Designing a minibinder for a phage tail assembly protein

A lone tryptophan, the only one in the target's sequence, sits among the leucine, isoleucine and methionine side chains of the binding site. The target is a phage tail assembly protein from Mycobacteroides chelonae, or possibly one domain of it. The binder has 63 residues and meets the target mainly through its second helix. All structures and binding effects here come from computation, not measurement.

Target sequence: MSNVFTLDSYREEVEREFAPFKLQITEDVTLTLRNLIRIPETKRKKAFSLIEELQDVKASDSRDISDNGDSLDLAAAIGLQLIPLVADNETVANQLVEAIRDDVPLIMKVLEGWMEATQVGEATSSEG

Starting binder: MSPETRKEYLEKIAKLKKKIPKQAKALADSIKKYGPNSPRSMILKPNYLLSKTLLDFYQYAVN

In silico complex, binder last:
């Protein structure tokens, strides 16, 4: 019996455990935003710094969009900087950034998608 | 991992465990008052999710 394991099969196992977020940008182009655990340390440090900046953004308790407009613009700007850091392909990531940079709700939806897709499970045992 | 780094991560874990319940309540209140797509909710939801993601990372790193 030959016990030859491939690096690609191990990568697939890790990707299943630490699932990425995949976003089809065009008919032929898909961007992968990685789980933070799988990002190289230098990029992860930059991402953490941006996350801290984002978490310092204040949200006023108000229905009026003008009371939170600057804060939301700031959050979106920080989110645009996060995308290339967590992406598997910087060129495709910049393509996404250019496509969405003027659409704040869309920027925030992409960030939410990334965060939700890469969330570690709530329970240590799955199957109930 | 160095003892200094482990101590730093444990402190971040403790802070996040206190912060996350407050963020969850603030987000739930904002969704109820203004809706999930309001500007306030769009700021609060990523911050809540990011705190949970950071907690998972630090817990993984120290264990």
């Amino acid at each position: 019996m030959s016990n030859v394991f491939t690096l690609d099969s191990y990568r697939e196992e890790v990707e299943r455990e630490f699932a990425p977020f995949k976003l089809q940008i065009t008919e032929d182009v898909t961007l992968t935003l990685r789980n933070l655990i799988r990002i190289p340390e230098t990029k992860r440090k930059k991402a953490f710094s941006l996350i801290e900046e984002l978490q310092d953004v204040k949200a006023s308790d108000s229905r009026d969009i003008s009371d939170n407009g600057d804060s939301l613009d700031l959050a979106a700007a920080i989110g645009l900087q996060l995308i290339p850091l967590v992406a598997d392909n910087e060129t495709v990531a910049n393509q996404l950034v250019e496509a969405i940079r003027d659409d704040v709700p869309l920027i925030m939806k992409v960030l939410e998608g990334w965060m939700e897709a890469t969330q570690v499970g709530e329970a240590t045992s799955s199957e109930g | 991992m160095s003892p200094e780094t482990r101590k730093e991560y444990l402190e971040k874990i403790a802070k996040l465990k206190k912060k996350i319940p407050k963020q969850a309540k603030a987000l739930a209140d904002s969704i109820k008052k203004y809706g999930p797509n309001s500007p306030r909710s769009m700021i609060l939801k990523p911050n809540y999710l990011l705190s949970k993601t950071l907690l998972d990372f630090y817990q993984y790193a120290v264990n």

Each variant is compared with the template, meaning the best design so far. Changes are always to the binder.

1. Leu54, on the binder's second helix, rests against the target's Phe48 and Ile51. Would Leu54→Gln alter binding? Yes, binding is predicted to be stronger, and this variant becomes the template. Glutamine keeps both contacts, and the binder's Gln23 gains a hydrogen bond to target Gln55, although two contacts elsewhere are lost. The gain may come from small adjustments across the interface, since the local contacts do not explain it.

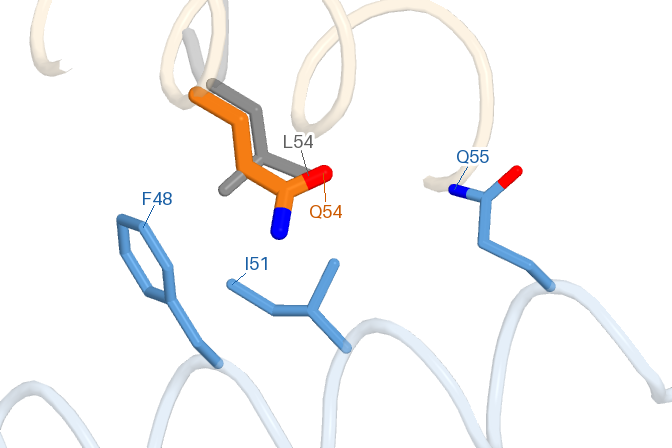
Leu54→Gln beside target Phe48, Ile51 and Gln55, with the old side chain gray, the new one orange and target residues blue. The close-ups each come from a single predicted structure, whose polar contacts are dashed; only those that persist from model to model count as bonds in the text.

2. The binder's Arg40, early in the second helix, lies against a target loop at Ser60 and Asp61 and hydrogen-bonds to the backbone of Ala59. Does Arg40→Lys compromise recognition? Yes, predicted recognition suffers, and arginine stays. Lysine touches target Ala59 and forms a salt bridge with Asp61, but lacks the backbone bond. Arginine's broad, flat tip probably fits this loop better than a small charged amine.

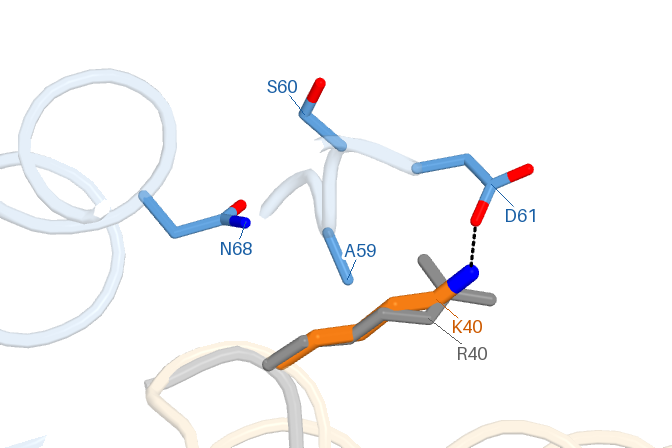
Arg40→Lys with target Ala59, Ser60, Asp61 and Asn68.

3. Pro46 sits within the binder's second helix, against target Met115. Could Pro46→Ala give a tighter hold? No, the modelled hold is far looser, and proline is retained. The binder shifts, bringing the alanine against target Phe48 and Ile51, while binder Asn47 loses its hydrogen bond to the backbone of target Leu54. Alanine usually favors helices, but proline may give this one a shape that matches the site.

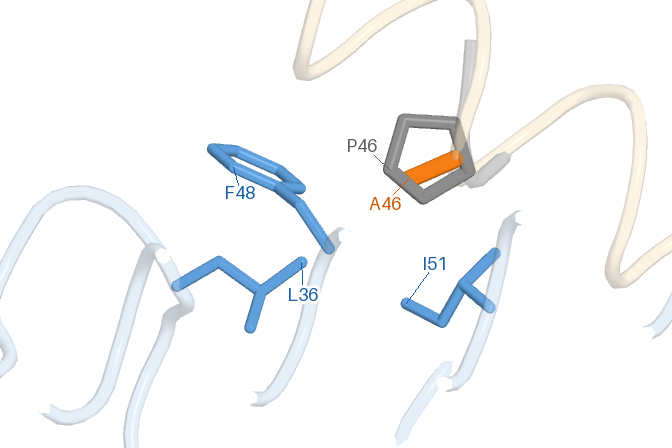
Pro46→Ala with target Leu36, Phe48 and Ile51, the old binder laid onto the new pose.

4. On the same helix, the binder's Ile43 nestles among target Ala59, Ser71 and Leu72. What does Ile43→Phe do to the bound state? It is predicted to destabilise it greatly, so the template stands. The ring also reaches target Val57, Lys58 and Ala75, but binder Tyr34 and Arg40 lose hydrogen bonds to the target's loop backbone. The extra bulk probably pushes its neighbors out of place.

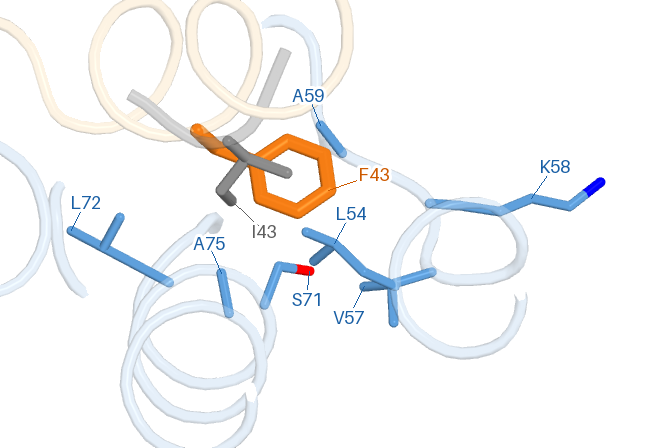
Ile43→Phe with target Leu54, Val57, Lys58, Ala59, Ser71, Leu72 and Ala75.

5. Late in the second helix, the binder's Phe57 lies against target Ile37, Arg44 and Phe48. Would the binder bind any differently with Phe57→His? Yes, far more weakly by prediction, and the change is dropped. No reliable bound arrangement emerges. A smaller, polar ring is presumably a poor substitute on this largely oily patch.

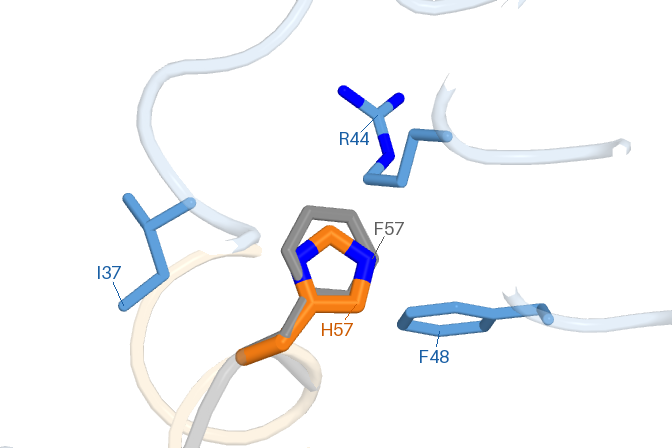
Phe57→His with target Ile37, Arg44 and Phe48, the variant laid onto the earlier design's pose.

6. Ala14, in the binder's first helix, makes no consistent contact with the target. Does Ala14→Glu impair recognition? No, computed recognition is essentially unaffected, and the template keeps alanine. Glutamate finds no lasting partner on the target either, which is probably why its charge matters so little.

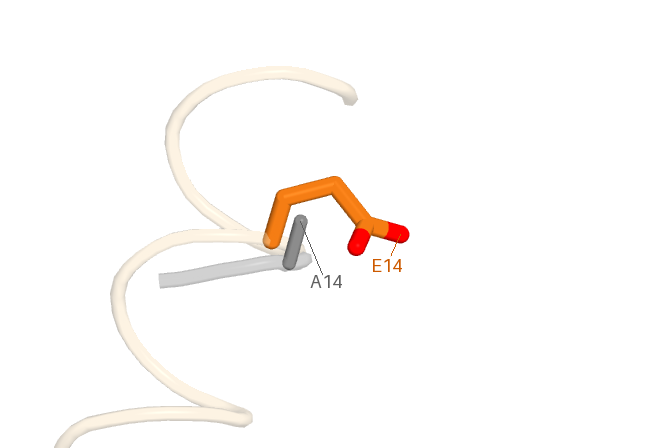
Ala14→Glu, with no target residue close enough to be drawn.

7. Tyr60, near the binder's C-terminus, leans on target Phe18 and Ile37. Could Tyr60→Glu tighten the hold? No, a far looser hold is expected, and tyrosine stays. The variant cannot be placed on the target with confidence. The likely cost is the loss of an aromatic surface, with a charge put beside two nonpolar side chains instead.

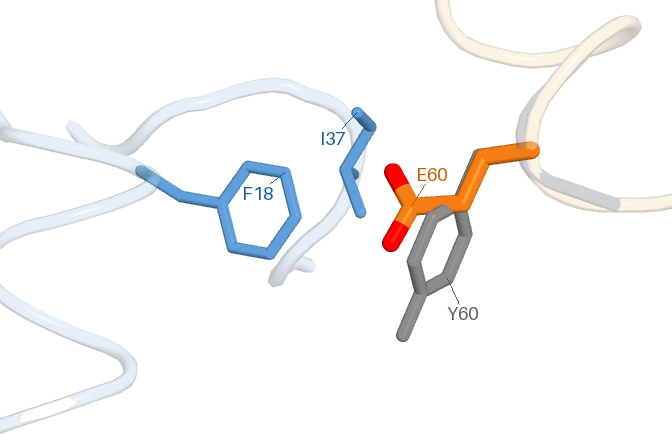
Tyr60→Glu with target Phe18 and Ile37, the variant laid onto the earlier design's pose.

8. The template's Gln54 touches target Phe48 and Ile51. How does Gln54→Asp affect the bound state? The modelled complex is greatly destabilised, so glutamine remains. No convincing pose is found. Leucine and glutamine are both uncharged and can lay carbon atoms against this patch, whereas short aspartate would probably bury a charge there.

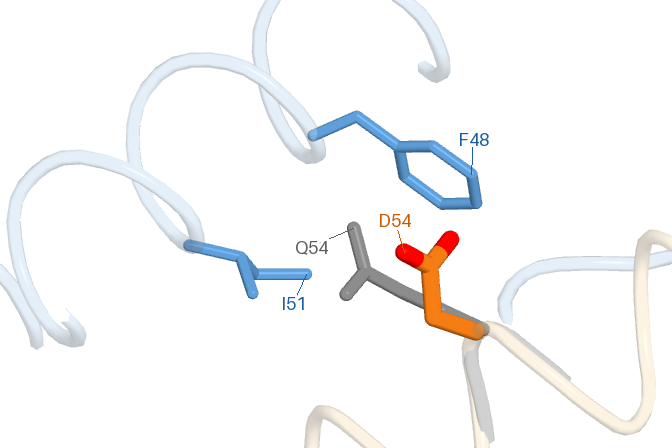
Gln54→Asp with target Phe48 and Ile51, the variant laid onto the earlier design's pose.

9. In the second helix, the binder's Lys45 forms salt bridges with target Glu112 and Glu116. Binder Asn47 touches target Leu54 and Gln55, hydrogen-bonding to the backbone of the first and through its own backbone to the second. Would Lys45→Arg and Asn47→Gln together alter binding? Yes, predicted binding is stronger, and both enter the template. Arginine pairs only with Glu112, while glutamine keeps asparagine's contacts and adds a hydrogen bond to the backbone of target Val57. Binder Leu49 and Leu50 also gain contacts. Glutamine's longer reach may help, but neither change is tested alone.

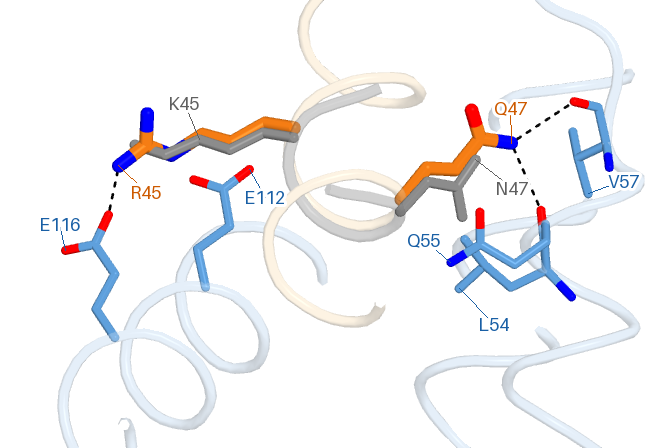
Asn47→Gln and Lys45→Arg with target Leu54, Gln55, Val57, Glu112 and Glu116.

10. The binder's Arg45 now lies against target Glu112 and forms a salt bridge with it. Does Arg45→Met compromise recognition? No, recognition is predicted to be about the same, and arginine is kept. Methionine only grazes Glu112, and binder Leu49 loses touch with target Glu112 and Glu116. The salt bridge seems dispensable, perhaps because water competes for these charges.

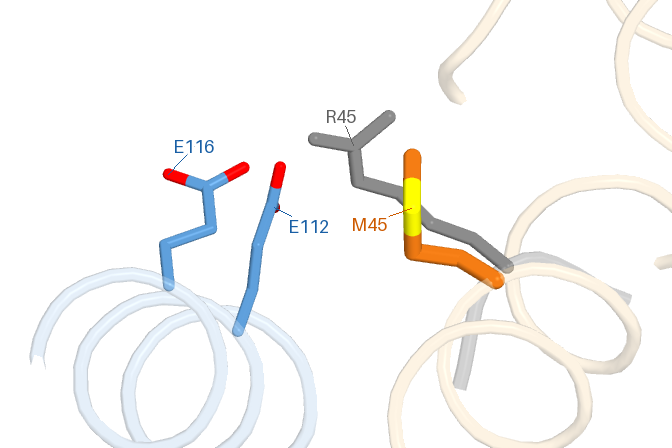
Arg45→Met with target Glu112 and Glu116.

11. Pro39, at the start of the binder's second helix, touches target Ile65. Could Pro39→Leu grip the target more tightly? No, the computed grip is looser, and proline stays. Leucine keeps that contact and adds target Asn68, so lost packing is not the explanation. Proline is well suited to the first turn of a helix, and its rigidity may matter more than added surface.

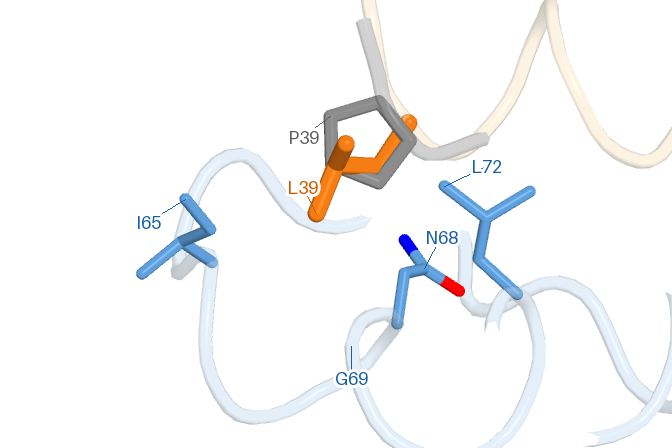
Pro39→Leu with target Ile65, Asn68, Gly69 and Leu72.

12. Midway along that helix, the binder's Ser51 hydrogen-bonds to target Gln55. What is the impact of Ser51→Ala on the bound state? Its predicted stability is essentially unaltered, and serine is retained. Alanine has no hydroxyl and makes only faint contact with Gln55. The bond probably adds little, since Gln55 has other partners on the binder.

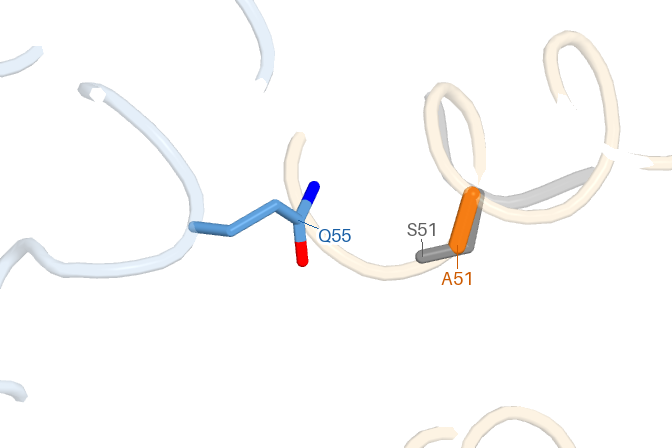
Ser51→Ala with target Gln55.

13. The binder's Leu50 sits among target Ile51, Leu54, Trp114 and Met115, while its Phe57 covers target Ile37, Arg44 and Phe48. Would Leu50→Asp with Phe57→Met make a difference to binding? Yes, predicted binding is far weaker, and neither is kept. The model finds no dependable placement for the binder. A charge in the oily pocket around the tryptophan is a plausible cause, but the loss of the aromatic ring may also contribute, and the two cannot be separated.

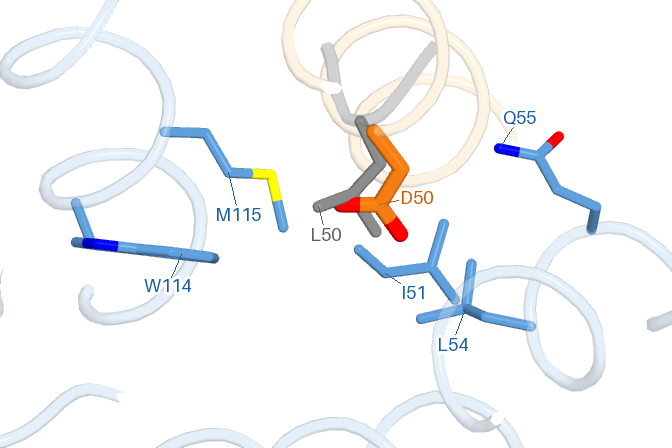
Leu50→Asp with target Ile51, Leu54, Gln55, Trp114 and Met115, the variant laid onto the earlier design's pose.

14. The binder's Pro39 still rests on target Ile65. Does Pro39→Ile impair recognition? Yes, modelled recognition is poorer, and the template is unchanged. Isoleucine leaves Ile65 for target Asn68 and Leu72, and binder Leu49 loses its contacts with target Glu112 and Glu116. Leucine and isoleucine touch different partners yet both fall short, which suggests that proline's compact, rigid shape is what counts.

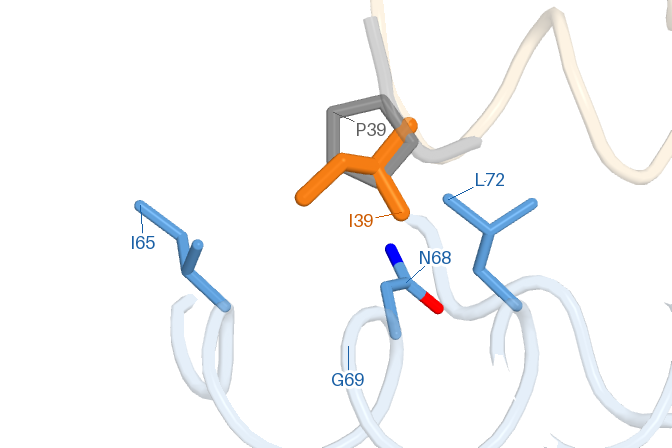
Pro39→Ile with target Ile65, Asn68, Gly69 and Leu72.

15. Met1, at the binder's N-terminus, has no regular partner on the target, while its Gln54 lies on target Phe48 and Ile51. Could Met1→Pro with Gln54→Leu give a tighter hold? No, the predicted hold stays similar, and neither is adopted. Proline makes no steady contact, leucine touches the same pair as glutamine, and binder Ser51 loses its hydrogen bond to target Gln55. Glutamine's earlier advantage is not evident here, so it may depend on the surrounding residues or be masked by the second change.

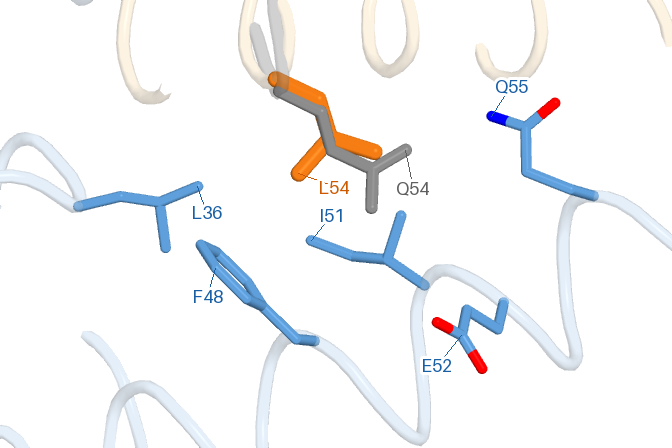
Gln54→Leu with target Leu36, Phe48, Ile51, Glu52 and Gln55.

16. The binder's Arg45 pairs with target Glu112. How does Arg45→Tyr affect the bound state? It is computed to destabilise it, so arginine stays. Tyrosine touches target Glu112 and Glu116 and hydrogen-bonds to the latter, while binder Leu49 loses both glutamates and binder Ile43 loses target Asn68. Methionine gives up the salt bridge and the same Leu49 contacts without a penalty, so the bulky, stiff ring is the likelier problem.

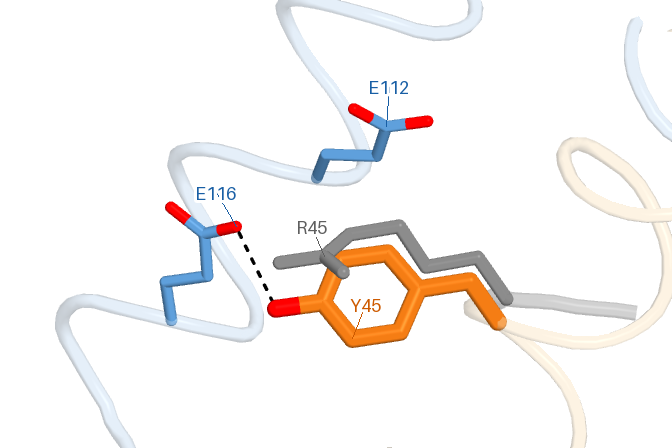
Arg45→Tyr with target Glu112 and Glu116.

17. The binder's Phe57 spans target Ile37, Arg44 and Phe48. Would Phe57→Gln alter binding? Yes, binding is expected to be weaker, and phenylalanine remains. Glutamine touches Ile37 and Phe48 but misses Arg44, and farther away binder Met42 and Pro46 lose contact with target Met108. As with histidine, a smaller, polar side chain probably covers the patch less well, though the contacts do not show why glutamine costs less.

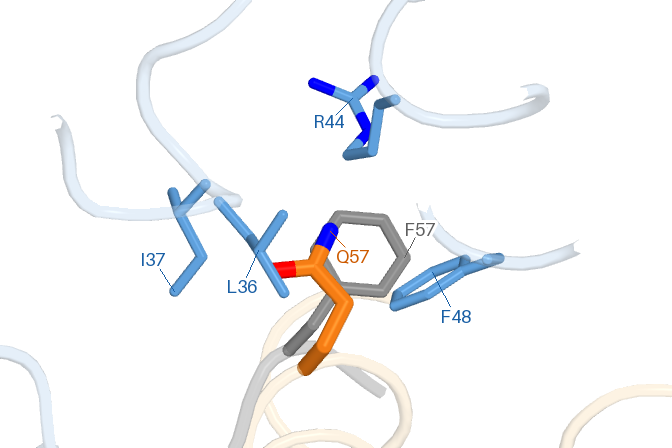
Phe57→Gln with target Leu36, Ile37, Arg44 and Phe48.

18. Thr53, on the binder's second helix, touches target Leu36 and hydrogen-bonds to target Gln119. Does Thr53→Asn compromise recognition? No, predicted recognition improves, and this variant becomes the template. Asparagine gives up both contacts and instead hydrogen-bonds to the backbone of target Met115. A backbone group may offer a steadier anchor than a mobile glutamine side chain.

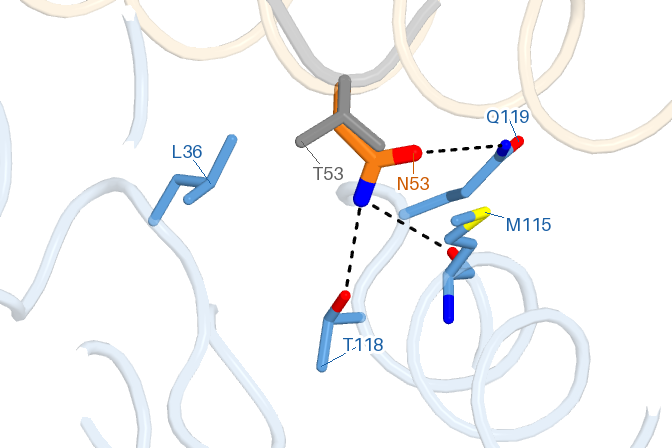
Thr53→Asn with target Leu36, Met115, Thr118 and Gln119.

The best design overall carries Lys45→Arg, Asn47→Gln, Thr53→Asn and Leu54→Gln. It is predicted to bind far better than the starting design, and its interface is modelled with confidence.

Final binder: MSPETRKEYLEKIAKLKKKIPKQAKALADSIKKYGPNSPRSMILRPQYLLSKNQLDFYQYAVN

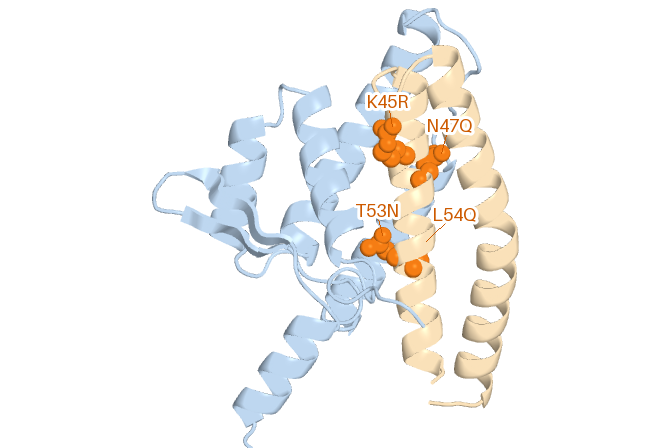
The whole final complex, with the target pale blue, the binder pale orange and the side chains that differ from the start as orange spheres.

What does this target want from a binder? The predictions favor a helix that lays nonpolar side chains along the site: Phe57 against target Ile37, Arg44 and Phe48, Tyr60 against target Phe18 and Ile37, and Ile43 beside target Leu72. Leu50 fills the pocket at target Trp114, though it is never changed alone. Binder position 54 needs an uncharged side chain such as glutamine or leucine, and the prolines at 39 and 46 are worth keeping, probably for their shape.

Among the binder's polar residues, the predictions favor Arg40 against the target loop around Asp61, Asn53 reaching the backbone of target Met115, and Gln47, introduced together with Arg45, reaching the backbone of target Leu54 and Val57. Binder position 45 accepts a long, flexible side chain, charged or not, while positions 14 and 51 tolerate the changes tried.

The predictions argue against acidic residues facing the oily patches, smaller polar replacements for binder Phe57, and aromatic rings at binder positions 43 and 45, even where those rings touch more of the target.